Edits to a minibinder against a DUF6922 domain-containing protein from Bacteroidota

Target sequence: MKTNLKPNLRRTLFWDVDYDKIKWNKNYQFIIERVLERGTFDEWKEIKRYYGIEKIKEAALQARWLDQTTLSFCSAYFKTPVNQFRCYTLRLSNPAPWVF

Starting binder: QLLAAGVLKPATAEFMEDDDEGNSVYVVVIRPLEPKRVFVESYRLNIDGVELEFIANKEIDADNPFMFPIIRVPIGSPPPTVTLTAARVRVLN

A model of the two together, with the target as the first chain:
């Protein structure tokens, strides 16, 4: 039997909120963005298990901000050009240097 | 500042998954050698004999390692050989 236990994510990853009040289903955008930006590889596997790849891709595409490295990771992993990411589009009025 | 020894652990290639195009997918992971905060400006990797340079501009620590690039090799291939050959870093307080 497959269980939908909440993602096993560190409390220290969510230093700025009350961990015990996190709504793991409803707050997926926030949680996925946090793991993409600051999570360990094991935490990446956890959000893959809990949310599935399609929801992670959706969240990455809709994020208002991803740092350059996270955006490069997502673009490479999802095989999706950077110009399809909202954070890239928002950044066009204030371009930053990047290599990927 | 191109010296990574004593500040960063050796880079590793960590297996992620097999994709639907016949490849095994790996990610390069870079961690601090000691439990301290490190700002990585840039780094250079040798990947299976090819030297590549990357811009990071990212703070890492033991709990938040650096995870890039992604490497795809055909399923059945040996894992990629990855060596961190240089890095431009600052230790933070």

Every structure and binding outcome here comes from a computed prediction, not a measurement.

1. What is the predicted effect on binding of changing Pro65 to Glu, at a binder loop position with no steady target contact? Binding is greatly enhanced, and the edit is carried forward. Glu65 rests against target Thr40 and hydrogen bonds to the backbone of Phe41, while binder Lys58 and Met67 gain contacts with target Thr70 and Phe73, respectively. The carboxylate probably helps by accepting a bond that proline's side chain cannot.

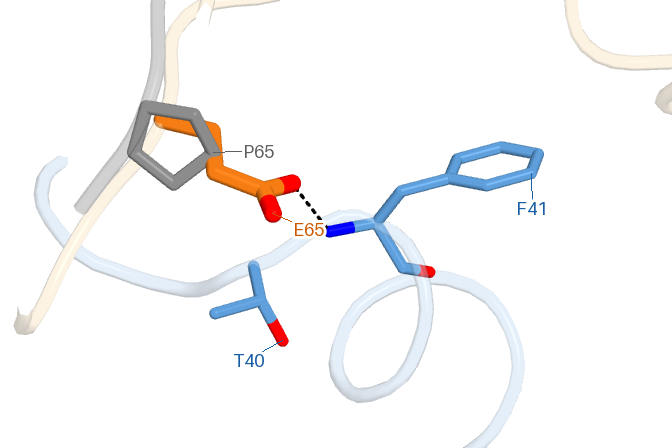
Binder Pro65 to Glu, with the old side chain in gray, the new one in orange and target Thr40 and Phe41 in blue. Here and below, any dashes link polar atoms that lie close in one sampled model; only those that persist from model to model count as bonds in the text.

2. Binder Met16, on the first strand, lies against target Phe41, Trp44, Phe73 and Tyr77. Is Met16 to Trp likely to gain or lose affinity? It is predicted to lose a great deal. Tryptophan adds target Lys45 and Lys48 and a hydrogen bond to Tyr77 but gives up Phe73, and binder Lys58 comes off target Thr69. The rigid ring may fit this aromatic patch less well than flexible methionine.

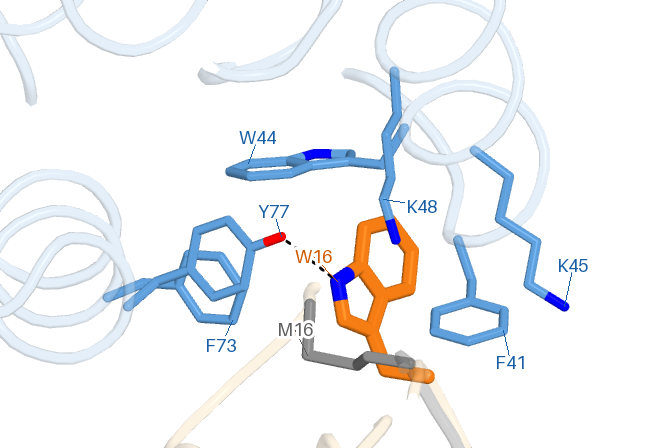
Binder Met16 to Trp, with target Phe41, Trp44, Lys45, Lys48, Phe73 and Tyr77.

3. Is binder Met16 to Ile, among the same four target aromatics, predicted to improve on the running best? No, it is a step backward. Isoleucine keeps three of them but misses Phe73, and binder Lys58 loses its bond to target Thr70. Both replacements lose Phe73, which suggests that methionine's long, unbranched reach matters.

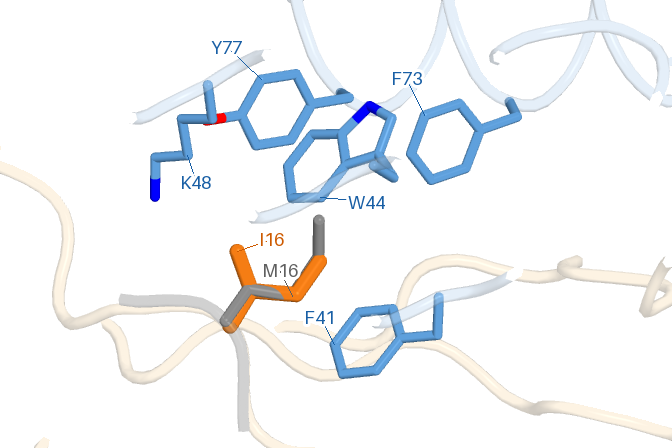
Binder Met16 to Ile, with target Phe41, Trp44, Lys48, Phe73 and Tyr77.

4. Binder Glu17, on the first strand, forms a salt bridge with target Lys48 and both touches and hydrogen bonds to Tyr77. Does Glu17 to Met bind more tightly than the running best? No, predicted binding is far weaker. The variant cannot be placed reliably on the target, so its contacts are unknown. Losing the carboxylate behind both polar links is the likely cause.

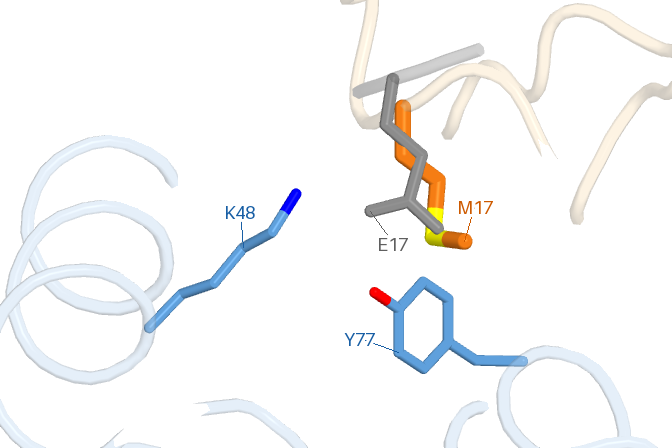
Binder Glu17 to Met, laid onto the earlier design's pose beside target Lys48 and Tyr77.

5. Binder Arg72, on the sixth strand, hydrogen bonds to the backbone of target Ala76 and Tyr77 and lies against the similarly charged Lys79. How should Arg72 to Trp rank against the running best? Below it in predicted binding. Tryptophan touches only target Ala76. The lost hydrogen bonds may be a cost, though relief of the charge repulsion could offset it.

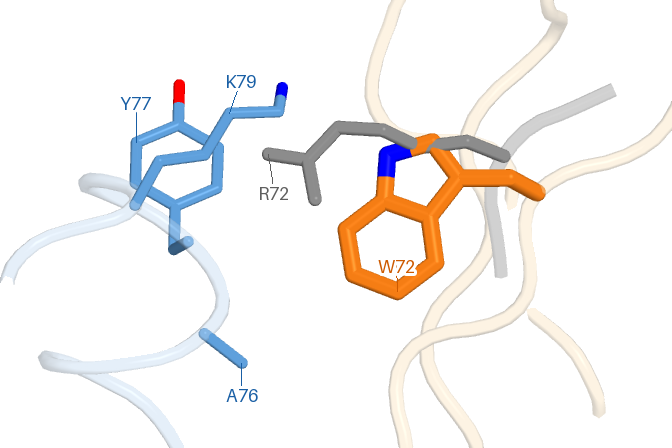
Binder Arg72 to Trp, with target Ala76, Tyr77 and Lys79.

6. Binder Ile70, on the sixth strand, sits against target Phe73, Ala76 and Tyr77. Is predicted binding better after Ile70 to Ala, or not? It is much worse. No dependable bound arrangement emerges from which to read new contacts. A lone methyl group is probably too small to cover this hydrophobic face of the target helix.

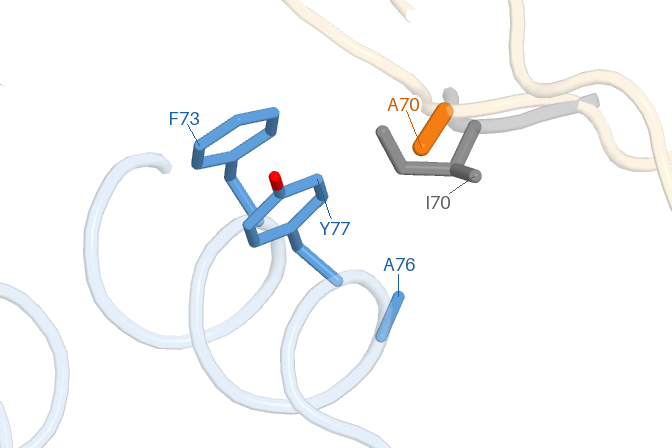
Binder Ile70 to Ala, laid onto the earlier design's pose beside target Phe73, Ala76 and Tyr77.

7. Binder Lys58, on the fifth strand, pairs with target Asp67, touches Thr69, and hydrogen bonds to Thr70 and the backbone of Glu37. What does Lys58 to Gln do to binding? Predicted binding is sharply reduced. Glutamine makes only a hydrogen bond to target Thr69. This site appears to need a long, positive side chain that can serve the acid and the nearby oxygens together.

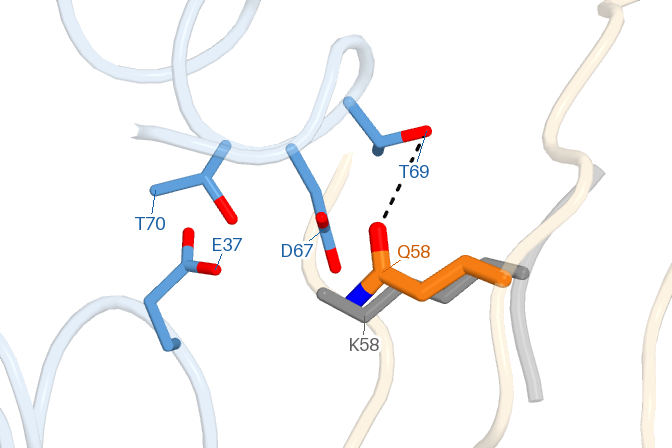
Binder Lys58 to Gln, with target Glu37, Asp67, Thr69 and Thr70.

8. Is affinity likely to rise or fall with Leu52 to Arg, at a position on the binder's fourth strand that has no lasting target contact? It is predicted to rise, and this variant becomes the running best. Arginine makes no steady contact either, so the contacts do not explain the gain.

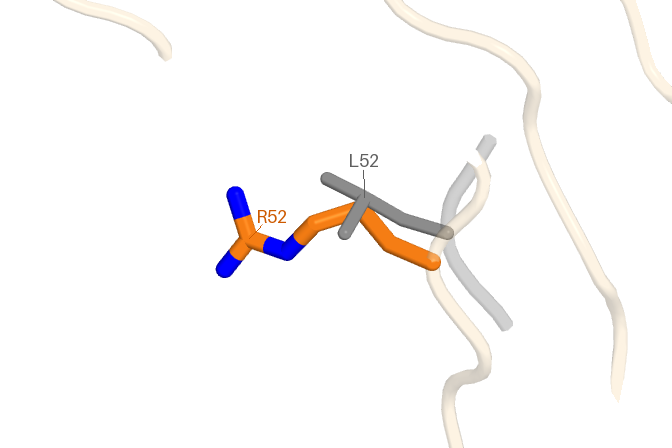
Binder Leu52 to Arg, with no target residue close enough to be drawn.

9. Binder Glu65 touches target Thr40 from its loop and bonds to the backbone of Phe41. Would Glu65 to Leu be an improvement on the running best? No, it is predicted to be a setback. Leucine touches both target residues but makes no hydrogen bond, and binder Lys58 loses its packing against target Asp67. Glutamate's lead over both proline and leucine points to the backbone bond as its likely advantage.

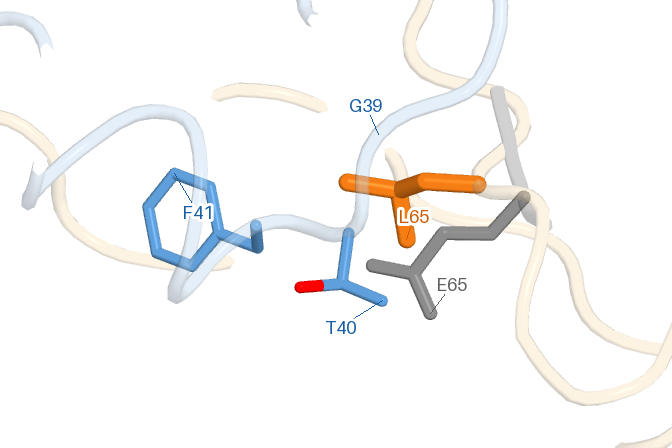
Binder Glu65 to Leu, with target Gly39, Thr40 and Phe41.

10. Binder Val27, on the second strand, meets target Phe41 and Phe73. Does Val27 to Leu tighten binding? No, modelled binding is weaker. Leucine meets the same rings, and binder Phe68 even gains contact with target Thr69. The contacts leave the loss unexplained, although compact, beta-branched valine may suit the strand better.

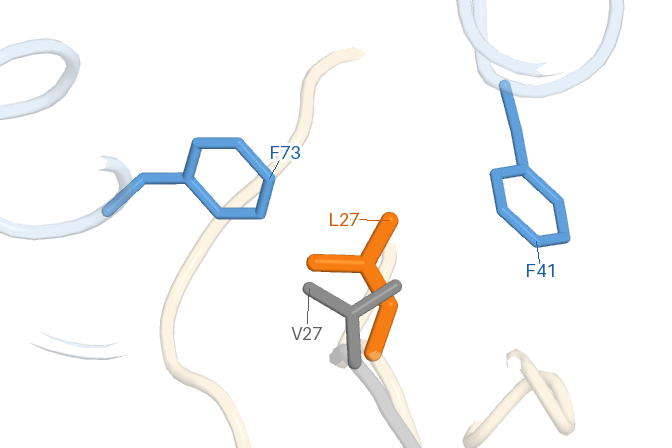
Binder Val27 to Leu, with target Phe41 and Phe73.

11. With Arg52 now in the binder, Met16 still touches target Phe41, Trp44, Phe73 and Tyr77. Where does Met16 to Trp rank on this background? Below the running best in predicted binding. Tryptophan again reaches target Lys45 and Lys48 and bonds to Tyr77 while losing Phe73. Extra contacts do not seem to make up for methionine's fit.

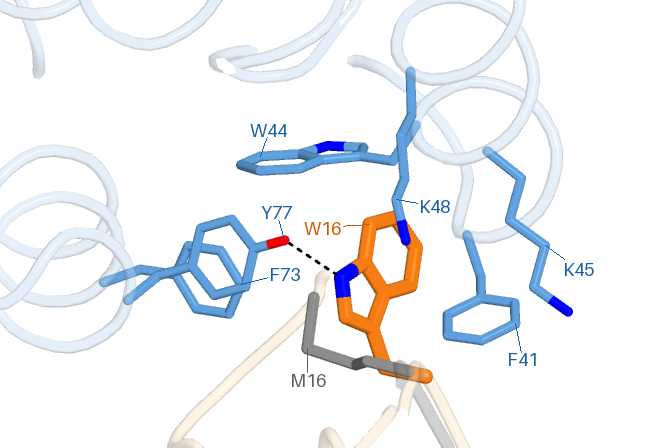
Binder Met16 to Trp, beside target Phe41, Trp44, Lys45, Lys48, Phe73 and Tyr77.

12. Binder Asn64, in a loop, leans on target Arg38. Is binding expected to be better after Asn64 to Gly? Better, yes, and the edit is kept. Glycine only grazes target Arg10 and Thr40, but neighboring binder Asp63 now settles against target Arg10 and hydrogen bonds to Thr12. Glycine's backbone freedom may let the loop bring that aspartate into place.

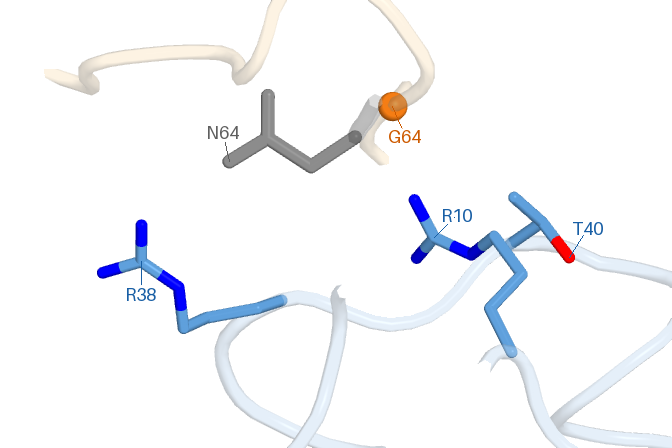
Binder Asn64 to Gly, with target Arg10, Arg38 and Thr40.

13. In that loop, binder Asp63 holds target Arg10 through packing, a salt bridge and a backbone hydrogen bond, and also bonds to Thr12. What is the consequence of Asp63 to Tyr? Predicted binding is about unaltered, so aspartate stays. Tyrosine merely brushes target Arg10 and Thr40. The aspartate's contacts thus seem dispensable, which casts doubt on them as the source of the gain from Gly64.

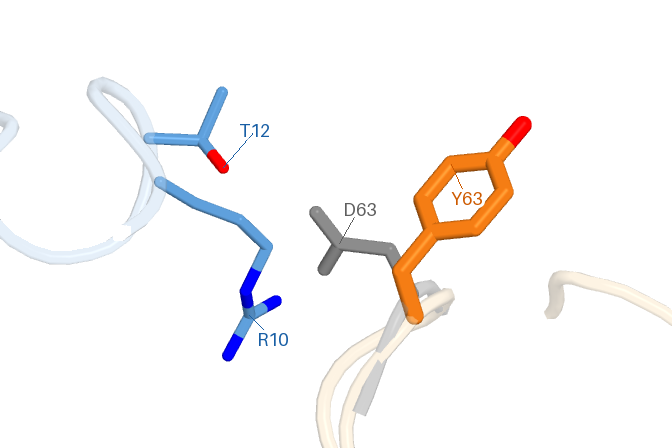
Binder Asp63 to Tyr, with target Arg10 and Thr12.

14. Binder Glu21, in a loop, lies against target Lys79 and forms a salt bridge with it. Is Glu21 to Tyr likely to gain or lose affinity? Likely neither; predicted affinity holds, and the edit is not kept. Tyrosine hardly reaches the lysine. The bridge may matter little because binder Asp19 can pair with the same charge.

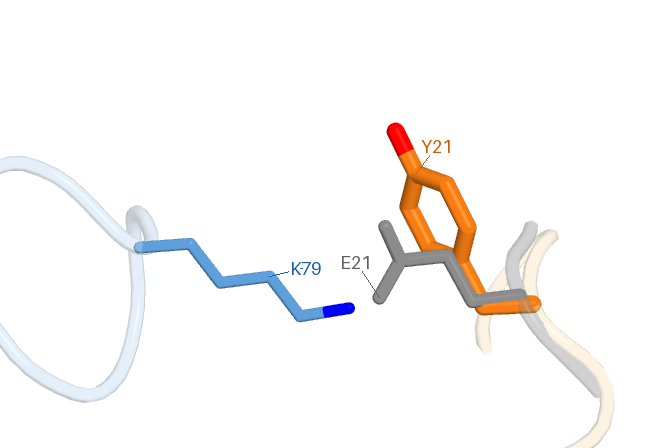
Binder Glu21 to Tyr, with target Lys79.

15. Is Glu14 to Tyr, where the binder's first strand touches target Phe41, predicted to be an improvement? No, it is roughly equal, and the running best stands. Tyrosine touches the same ring and adds no other partner. That such different side chains fare alike suggests a tolerant position.

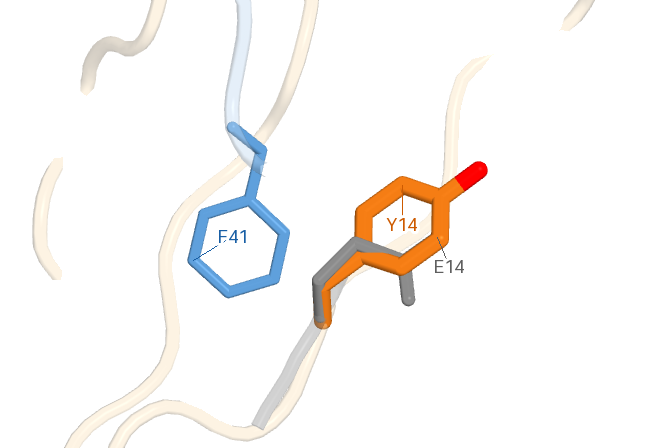
Binder Glu14 to Tyr, with target Phe41.

16. Binder Met67, on the sixth strand, nestles against target Phe41, Trp44 and Phe73. Does the Met67 to Asn variant hold the target more tightly? No, computed binding is weaker. Asparagine keeps target Phe41 and bonds to the backbone of Gly39, while binder Phe68 picks up target Thr69. These additions probably cannot repay the hydrophobic contact lost with target Trp44 and Phe73.

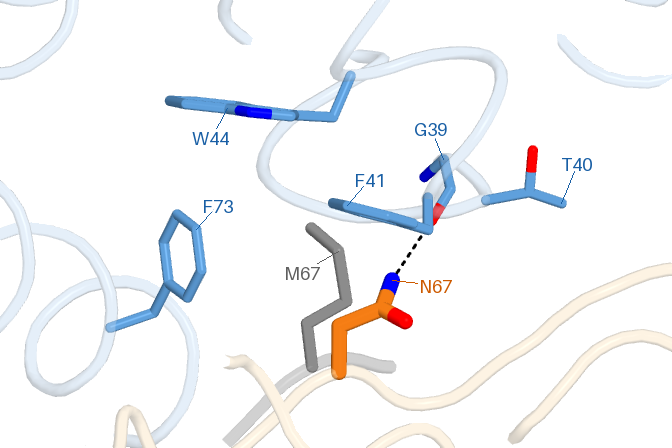
Binder Met67 to Asn, with target Gly39, Thr40, Phe41, Trp44 and Phe73.

17. Binder Arg72 still bonds to the backbone of target Ala76 and Tyr77, next to Lys79. How does Arg72 to Trp rank now that the binder carries Arg52 and Gly64? About level with the running best in predicted binding, so arginine stays. Tryptophan again touches only target Ala76, and binder Glu21 loses its packing against target Lys79. Lost bonds and relieved repulsion may roughly cancel, but the contacts do not explain why the edit fares worse in trial 5.

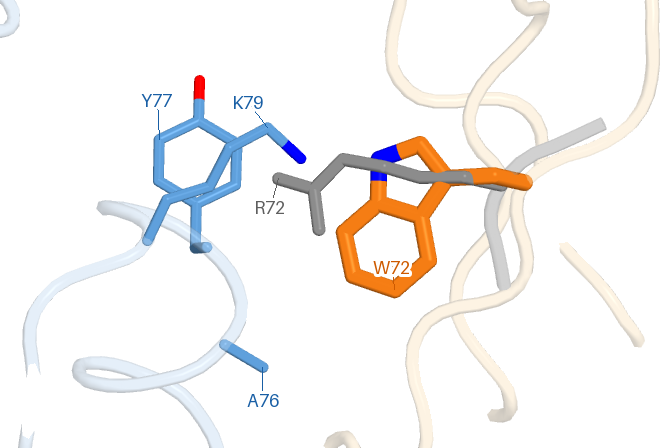
Binder Arg72 to Trp, beside target Ala76, Tyr77 and Lys79.

The best design overall comes from trial 12 and carries Pro65 to Glu, Leu52 to Arg and Asn64 to Gly. Its predicted binding is far better than that of the starting binder, and its interface is modelled with confidence.

Final binder: QLLAAGVLKPATAEFMEDDDEGNSVYVVVIRPLEPKRVFVESYRLNIDGVEREFIANKEIDADGEFMFPIIRVPIGSPPPTVTLTAARVRVLN

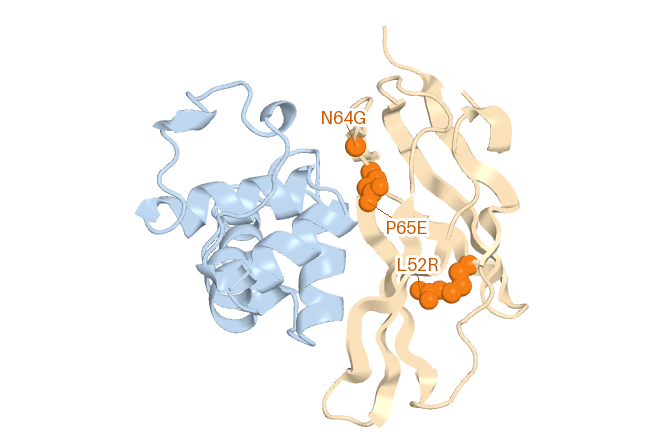
The whole final complex, with the target in pale blue, the binder in pale orange and the side chains that differ from the start as orange spheres.

What does this target want from a binder? The predictions favor well-fitted hydrophobic side chains over target Phe41, Trp44, Phe73 and Tyr77: flexible methionines at binder positions 16 and 67, valine at 27 and isoleucine at 70. Around that core they favor specific polar partners, with binder Glu17 for target Lys48 and Tyr77, binder Lys58 for target Asp67 and Thr70, and binder Glu65 for the backbone of target Phe41. Binder Gly64 and Arg52 are also favored, despite little or no direct contact.

Binder positions 14, 21 and 63 each accept tyrosine without predicted benefit, and tryptophan at 72 is at best neutral. The predictions argue against enlarging, shortening or adding polarity to the core side chains tested, and against putting neutral residues in place of binder Glu17, Lys58 or Glu65.